Engineer: The target is 7,8-dihydroneopterin aldolase from Chloroflexota.
Target sequence: MKSKKSDLIFLEGMRFYAFHGNNVEERTSGQPFVVDLEAKIDLLAAGISDNLSDTVSYTHLYKVVKSEMEASPKSLLESVANSIAQKILDSYPIDEIKVRLKKTNPPIKGACLSGAGVEVVRVRTGHQDSAPAKPLLL
Starting binder sequence: MTFEELKEFLLEEGIFTEKQIKNPRRFFKSLVREEGDPDKAAELFVQIVFGPHRARLEAFRRRRRAQ
Every structure and outcome discussed here comes from computation; no experiment has checked any of them.

Engineer: Trial 1 is F16M/R26K/F27Y. In the starting design, the binder's Phe16, in a loop, packs against the target's Tyr17, Phe19 and Ser29. Arg26 and Phe27 are on helix 2, Arg26 against the target's Asn105 and Phe27 against its Tyr17 and Pro32. True or false: relative to the best design so far, this would favor binding.

Analyst: False; it is predicted to disfavor binding, by a large margin, so the starting design stays the reference. The model can't settle on a placement for the variant, which leaves no new contacts to read. Two aromatic contacts and one basic one change together, so the loss can't be pinned on any of them.

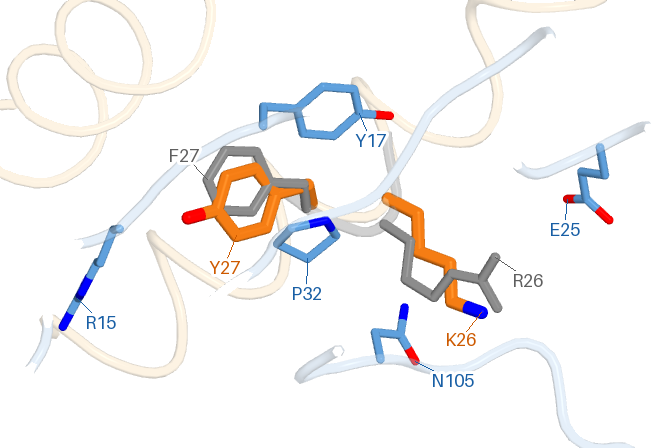
F27Y and R26K, with the target's Arg15, Tyr17, Glu25, Pro32 and Asn105; the old side chains are gray, the new ones orange and the target's residues blue. Throughout, dashed lines are the polar contacts of just the one model drawn; a bond that most other predictions lack is treated as absent in the text.

Engineer: Trial 2 is N23G/R33K/F50K. The binder's Asn23, on helix 2, hydrogen-bonds through its side chain to the target's Glu25 and to the backbone of Gly30, and also touches Ser29. Arg33, on the same helix, and Phe50, in a loop, have no steady contact with the target. What is the consequence for target engagement?

Analyst: Probably stronger engagement, by the predictions, and all three mutations carry forward. Gly23 has no side chain to offer, but its backbone now hydrogen-bonds to the target's Ser29, as does the backbone of the binder's Gln20. That may offset the lost side-chain contacts. Lys33 and Lys50 still touch nothing steadily, and the trial can't say which mutation helps.

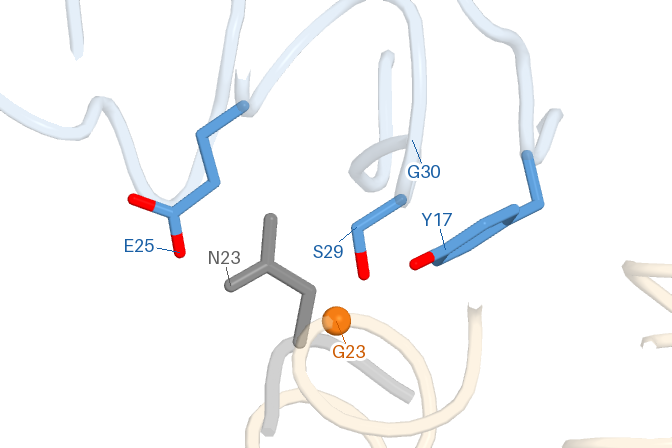
N23G, with the target's Tyr17, Glu25, Ser29 and Gly30.

Engineer: Trial 3 is E34Q. Glu34, on the binder's helix 2, forms a salt bridge with the target's Arg15. If this variant were built, would it beat the best design so far?

Analyst: Probably not; it is predicted to fall short, and Glu34 stays. Gln34 only grazes Arg15. The likely reason is charge: glutamine is close to glutamate in size but neutral, so it can't form the salt bridge.

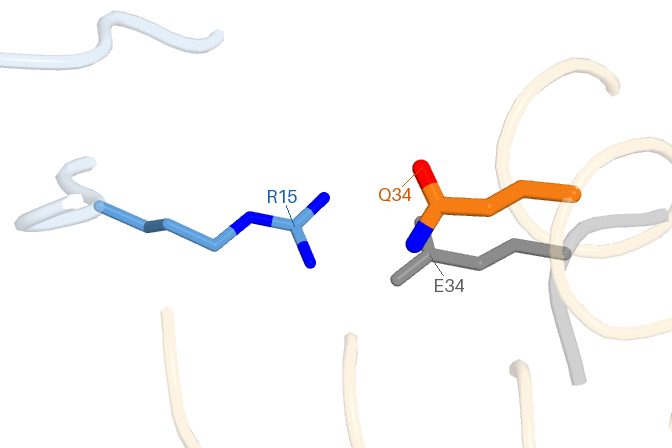
E34Q, with the target's Arg15.

Engineer: Trial 4 is I21M/H53S/R61M. Ile21, on helix 2, lies at the edge of the interface and just reaches the target's Ser29. His53, in a loop, and Arg61, on helix 4, have no steady contact. True or false: this variant binds less tightly than the best design so far.

Analyst: False; it is predicted to bind more tightly, and it becomes the best design so far. Met21 makes the same slight contact with Ser29, and Ser53 and Met61 make none that last. The contacts don't explain the gain, and the three mutations can't be separated.

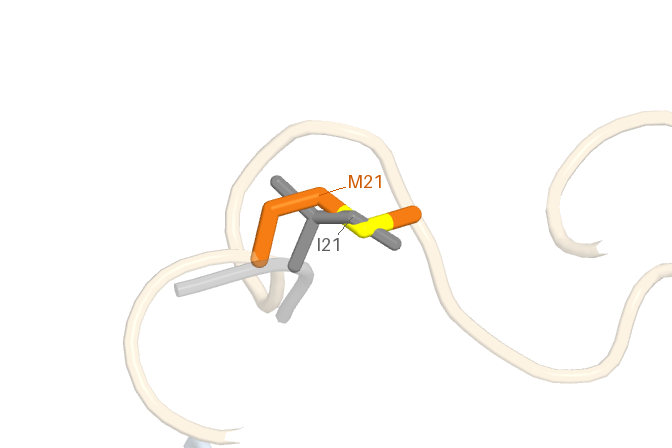
I21M, with no target residue close enough to be drawn.

Engineer: Trial 5 is P24L. Pro24, on helix 2, lightly touches the target's Tyr17 and Ser29. Would leucine favor binding?

Analyst: No; the predictions have it disfavoring binding, so proline stays. Leu24 itself gains: it packs on Tyr17, and its backbone hydrogen-bonds there. Gln20 also reaches the target's Phe19, and Gly23's backbone bonds to Tyr17. But Phe16 loses its packing on Tyr17, and Gln20 loses its hydrogen bonds to Thr28 and Ser29. Perhaps the bulkier leucine disturbs its neighbors more than it helps.

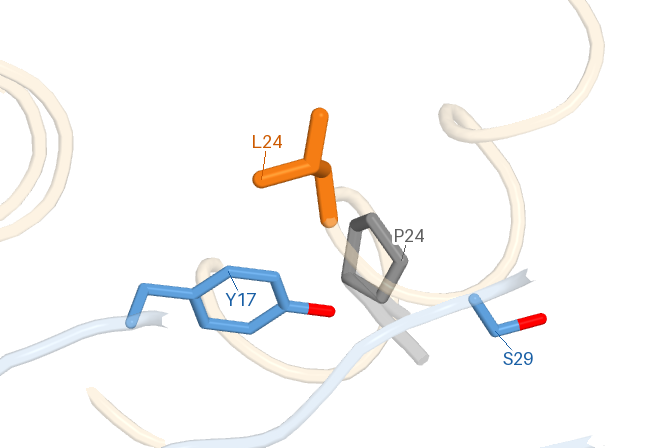
P24L, with the target's Tyr17 and Ser29.

Engineer: Trial 6 is I48E. Ile48, on the binder's helix 3, packs against the target's Arg15 and Phe16. What would glutamate do to engagement?

Analyst: Probably weaken it, and the predicted drop is large. Isoleucine stays. The model finds no dependable placement for the variant. A charged side chain is probably a poor match for the greasy surface of Phe16, even with Arg15 nearby.

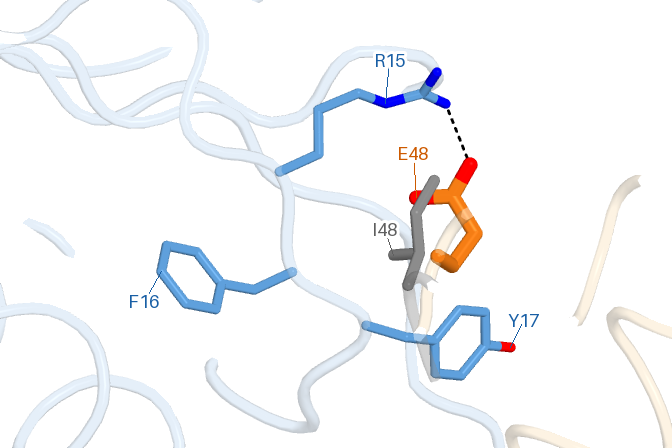
I48E, with the target's Arg15, Phe16 and Tyr17.

Engineer: Trial 7 is P52G. Pro52 is in a loop of the binder, without steady target contact. Would the glycine variant beat the best design so far?

Analyst: Most likely, yes, according to the predictions, and Gly52 carries forward. It doesn't touch the target steadily either, so the contacts give no reason for the gain. An effect on the binder's own loop is possible, but nothing here shows one.

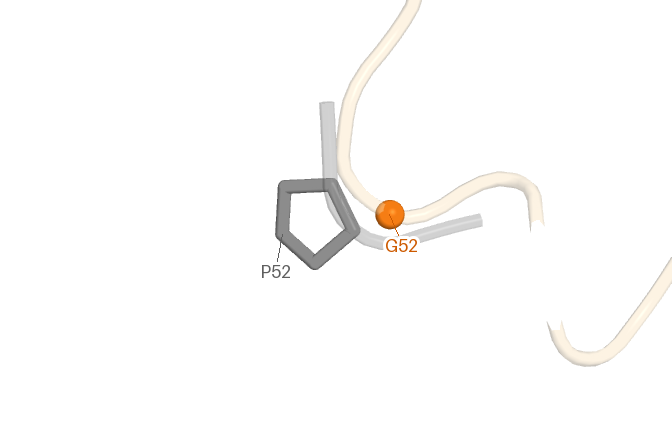
P52G, with no target residue close enough to be drawn.

Engineer: Trial 8 is P24D, back at the helix 2 position where proline packs on the target's Tyr17. True or false: the aspartate variant binds less tightly.

Analyst: True; it is predicted to bind much less tightly, and Pro24 stays. No reliable pose emerges, so there are no new contacts to compare. Aspartate is charged, and it probably suits the aromatic face of Tyr17 worse than proline does.

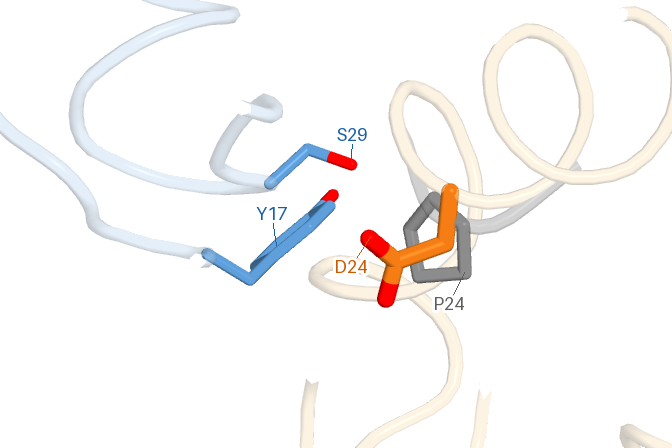
P24D, laid onto the earlier design's pose, with the target's Tyr17 and Ser29.

Engineer: Trial 9 is F27L. Phe27, on helix 2, packs against the target's Tyr17 and Pro32. Relative to the best design so far, does leucine favor binding?

Analyst: It doesn't; binding is predicted to suffer badly, and phenylalanine stays. Leu27 still touches Tyr17 and Pro32, but Gln20 loses its hydrogen bonds to Thr28 and Ser29, and Gly23 loses its own to Ser29. Leucine is smaller and not aromatic, so it may fill the site too poorly to hold that neighboring stretch in place.

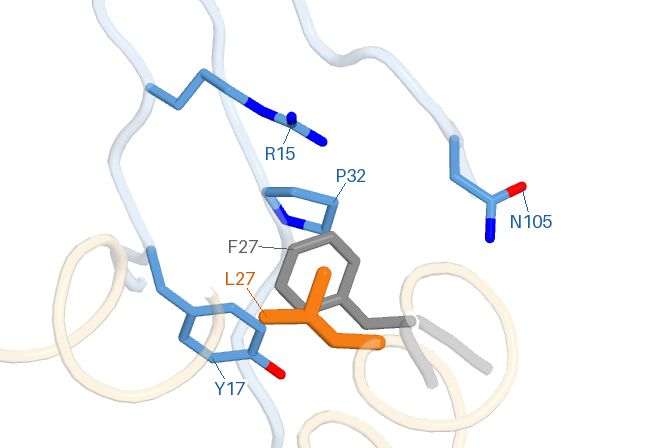
F27L, with the target's Arg15, Tyr17, Pro32 and Asn105.

Engineer: Trial 10 is Q20Y. Gln20, in a loop, hydrogen-bonds through its side chain to the backbone of the target's Thr28, and through its own backbone to Ser29. What is the consequence of tyrosine here?

Analyst: Probably much weaker engagement, as modelled, so Gln20 stays. Tyr20 packs on Thr28 and Ser29 and keeps the backbone bond to Ser29, but the side-chain bond to Thr28 is gone. The added bulk seems not to make up for that lost polar contact.

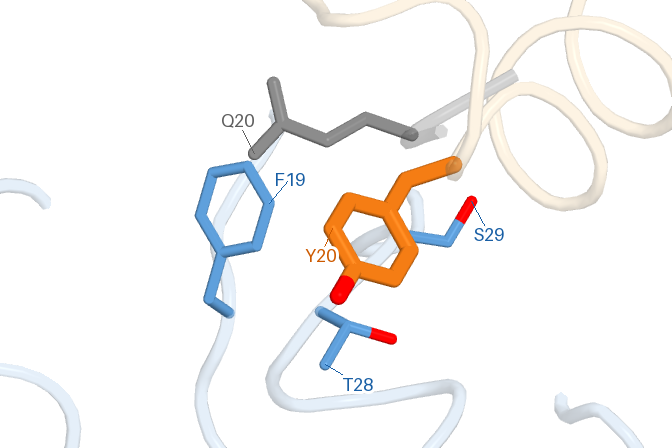
Q20Y, with the target's Phe19, Thr28 and Ser29.

Engineer: Trial 11 is E34F, at the helix 2 residue that forms the salt bridge with the target's Arg15. Would it beat the best design so far?

Analyst: Probably not; it is predicted to fall far short, and Glu34 is kept. Phe34 has no steady contact with the target. Like glutamine, it carries no negative charge for Arg15, and it is also bulky and greasy.

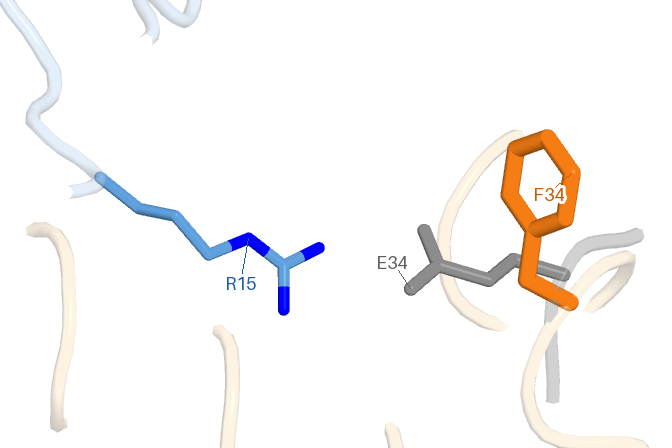
E34F, with the target's Arg15.

Engineer: Trial 12 is F16Y/R26N/E34P. Phe16 packs on the target's Tyr17, and Glu34 holds Arg15. Arg26 now does a lot: a salt bridge with the target's Glu25, side-chain hydrogen bonds to Asn105 and to the backbone of Asn105 and Pro106, and packing on Pro107. True or false: this variant binds less tightly.

Analyst: True, and the predicted loss is large; none of the three is kept. The model reaches no trustworthy pose. Asparagine is shorter than arginine and uncharged, and proline can't form Glu34's salt bridge, but the trial doesn't show how much each mutation costs.

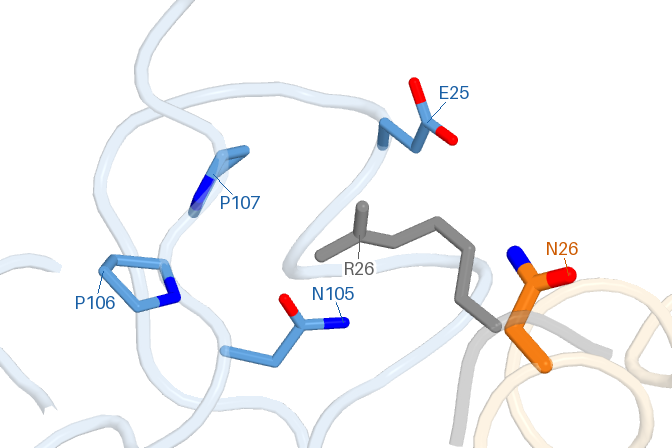
R26N, with the target's Glu25, Asn105, Pro106 and Pro107.

Engineer: Trial 13 is M21Y/S30R/I48H. On helix 2, Met21 just reaches the target's Ser29, and Ser30 just reaches Asn105. On helix 3, Ile48 packs on Arg15 and Phe16. Does this favor binding?

Analyst: No; it is predicted to disfavor binding strongly, and the best design so far is unchanged. Again the variant has no settled placement. Swapping Ile48 for a more polar side chain may contribute, as I48E would suggest, but the other two mutations could matter as well.

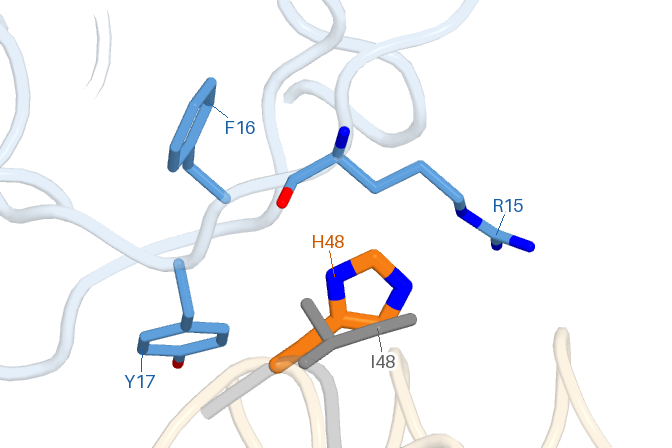
I48H, laid onto the earlier design's pose, with the target's Arg15, Phe16 and Tyr17.

Engineer: Trial 14 is G23A/R26K/E34D, all on helix 2. Gly23's backbone bonds to the target's Ser29, Arg26 holds Glu25 and the Asn105 to Pro107 stretch, and Glu34 pairs with Arg15. What happens to engagement?

Analyst: It probably weakens, with a large predicted drop, so all three stay as they were. Ala23 makes only glancing contacts, Lys26 keeps just its packing on Asn105, and Asp34 has no steady contact. Gln20's backbone bond to Ser29 and Lys22's packing on Glu25 go too. Aspartate keeps the charge but is shorter, so it may not reach Arg15. The combined loss can't be divided up.

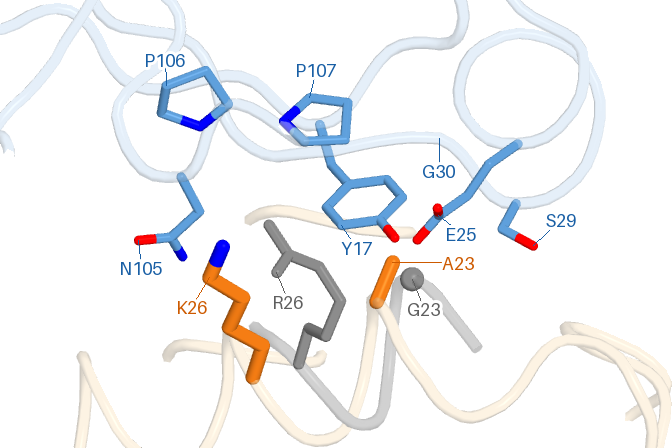
R26K and G23A, with the target's Tyr17, Glu25, Ser29, Gly30, Asn105, Pro106 and Pro107.

Engineer: Trial 15 is R26Y alone, replacing the arginine that bridges the target's Glu25 and Asn105 to Pro107. If built, would it come out ahead?

Analyst: Probably not; the predictions place it behind, and Arg26 stays. Tyr26 only brushes Asn105. Gln20 loses its bonds to Thr28 and Ser29, while Gly23's backbone bond moves from Ser29 to Tyr17. Tyrosine has no positive charge to pair with Glu25, which probably accounts for part of the loss.

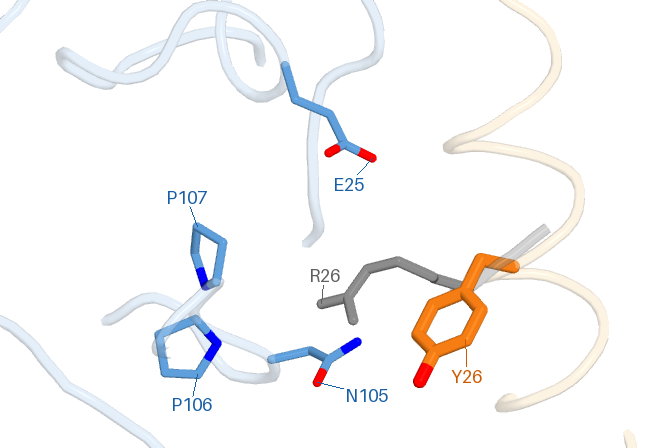
R26Y, with the target's Glu25, Asn105, Pro106 and Pro107.

Engineer: Trial 16 is G23S/R26K/E34D. It repeats two mutations from trial 14, but puts serine where Gly23's backbone bonds to the target's Ser29. True or false: it binds less tightly than the best design so far.

Analyst: True; much less tightly, by prediction, and nothing is carried forward. Ser23 gains side-chain hydrogen bonds to Tyr17 and to the backbone of Gly30, and packs on Ser29. Yet the backbone bonds from positions 20 and 23 to Ser29 disappear, Lys26 only skims Asn105 and Pro106, and Asp34 has no steady contact. Serine's new bonds evidently don't offset the rest, though its own effect isn't isolated.

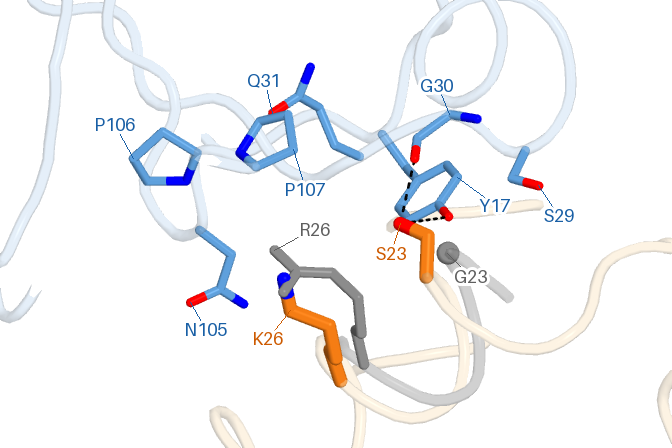
G23S and R26K, with the target's Tyr17, Ser29, Gly30, Gln31, Asn105, Pro106 and Pro107.

Engineer: Trial 17 is R56K. Arg56 is on helix 4 of the binder and has no steady contact with the target. Would lysine favor binding?

Analyst: Yes, it is predicted to, and Lys56 is kept. It makes no steady contact itself, but the binder's Lys50 now packs against the target's Glu70. Their opposite charges may help, though how a change at position 56 would bring this about isn't clear.

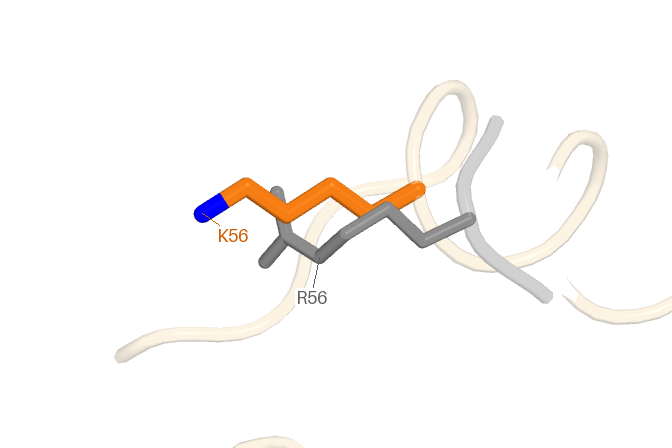
R56K, with no target residue close enough to be drawn.

Engineer: Which design is the overall best, and how does it compare with the start?

Analyst: The trial 17 design is the overall best, predicted to bind far more strongly than the start. It carries I21M, N23G, R33K, F50K, P52G, H53S, R56K and R61M.
Final binder sequence: MTFEELKEFLLEEGIFTEKQMKGPRRFFKSLVKEEGDPDKAAELFVQIVKGGSRAKLEAFMRRRRAQ

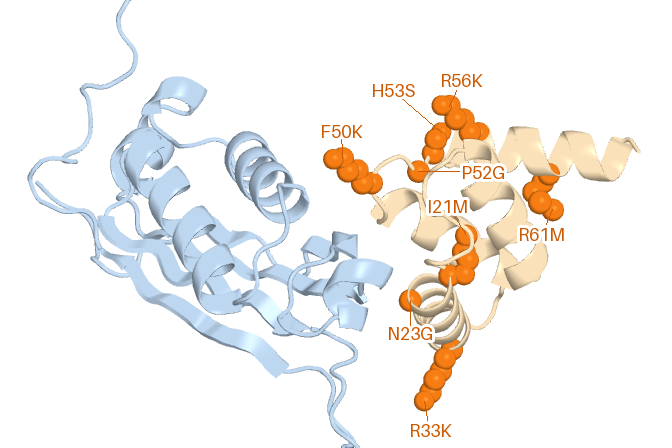
The whole final complex, with the target in pale blue, the binder in pale orange and the side chains that differ from the start as orange spheres.

Engineer: So what does this target want from a binder?

Analyst: The predictions favor a greasy core, with charged and polar contacts around it. Phe16, Pro24, Phe27, Ile48 and Val49 cover the target's Arg15 to Tyr17 stretch, Phe19 and Pro32. Phe27 should stay large and aromatic, since leucine alone costs a lot. Position 24 favors compact proline over leucine, and even more over aspartate. Position 48 wants a greasy side chain, not glutamate. Phe16 changed only alongside other residues, and Val49 was never varied, so their needs are less certain.

Around that core, position 34 needs glutamate for Arg15: glutamine and phenylalanine each lose on their own, and aspartate loses in combinations. Position 26 favors arginine, which reaches both Glu25 and Asn105. Tyrosine alone is worse, while lysine and asparagine fail only in company. Lys22 also pairs with Glu25 but was never tested. Gln20 should keep its polar side chain for the backbone of Thr28. Glycine at 23 fits the backbone bond to Ser29, though no trial isolates it.

What to avoid is charge in the greasy core, loss of charge opposite Arg15 or Glu25, and bulk at position 20. Positions away from the contacts deserve attention too: P52G and R56K each improve the prediction alone, for reasons the contacts don't reveal.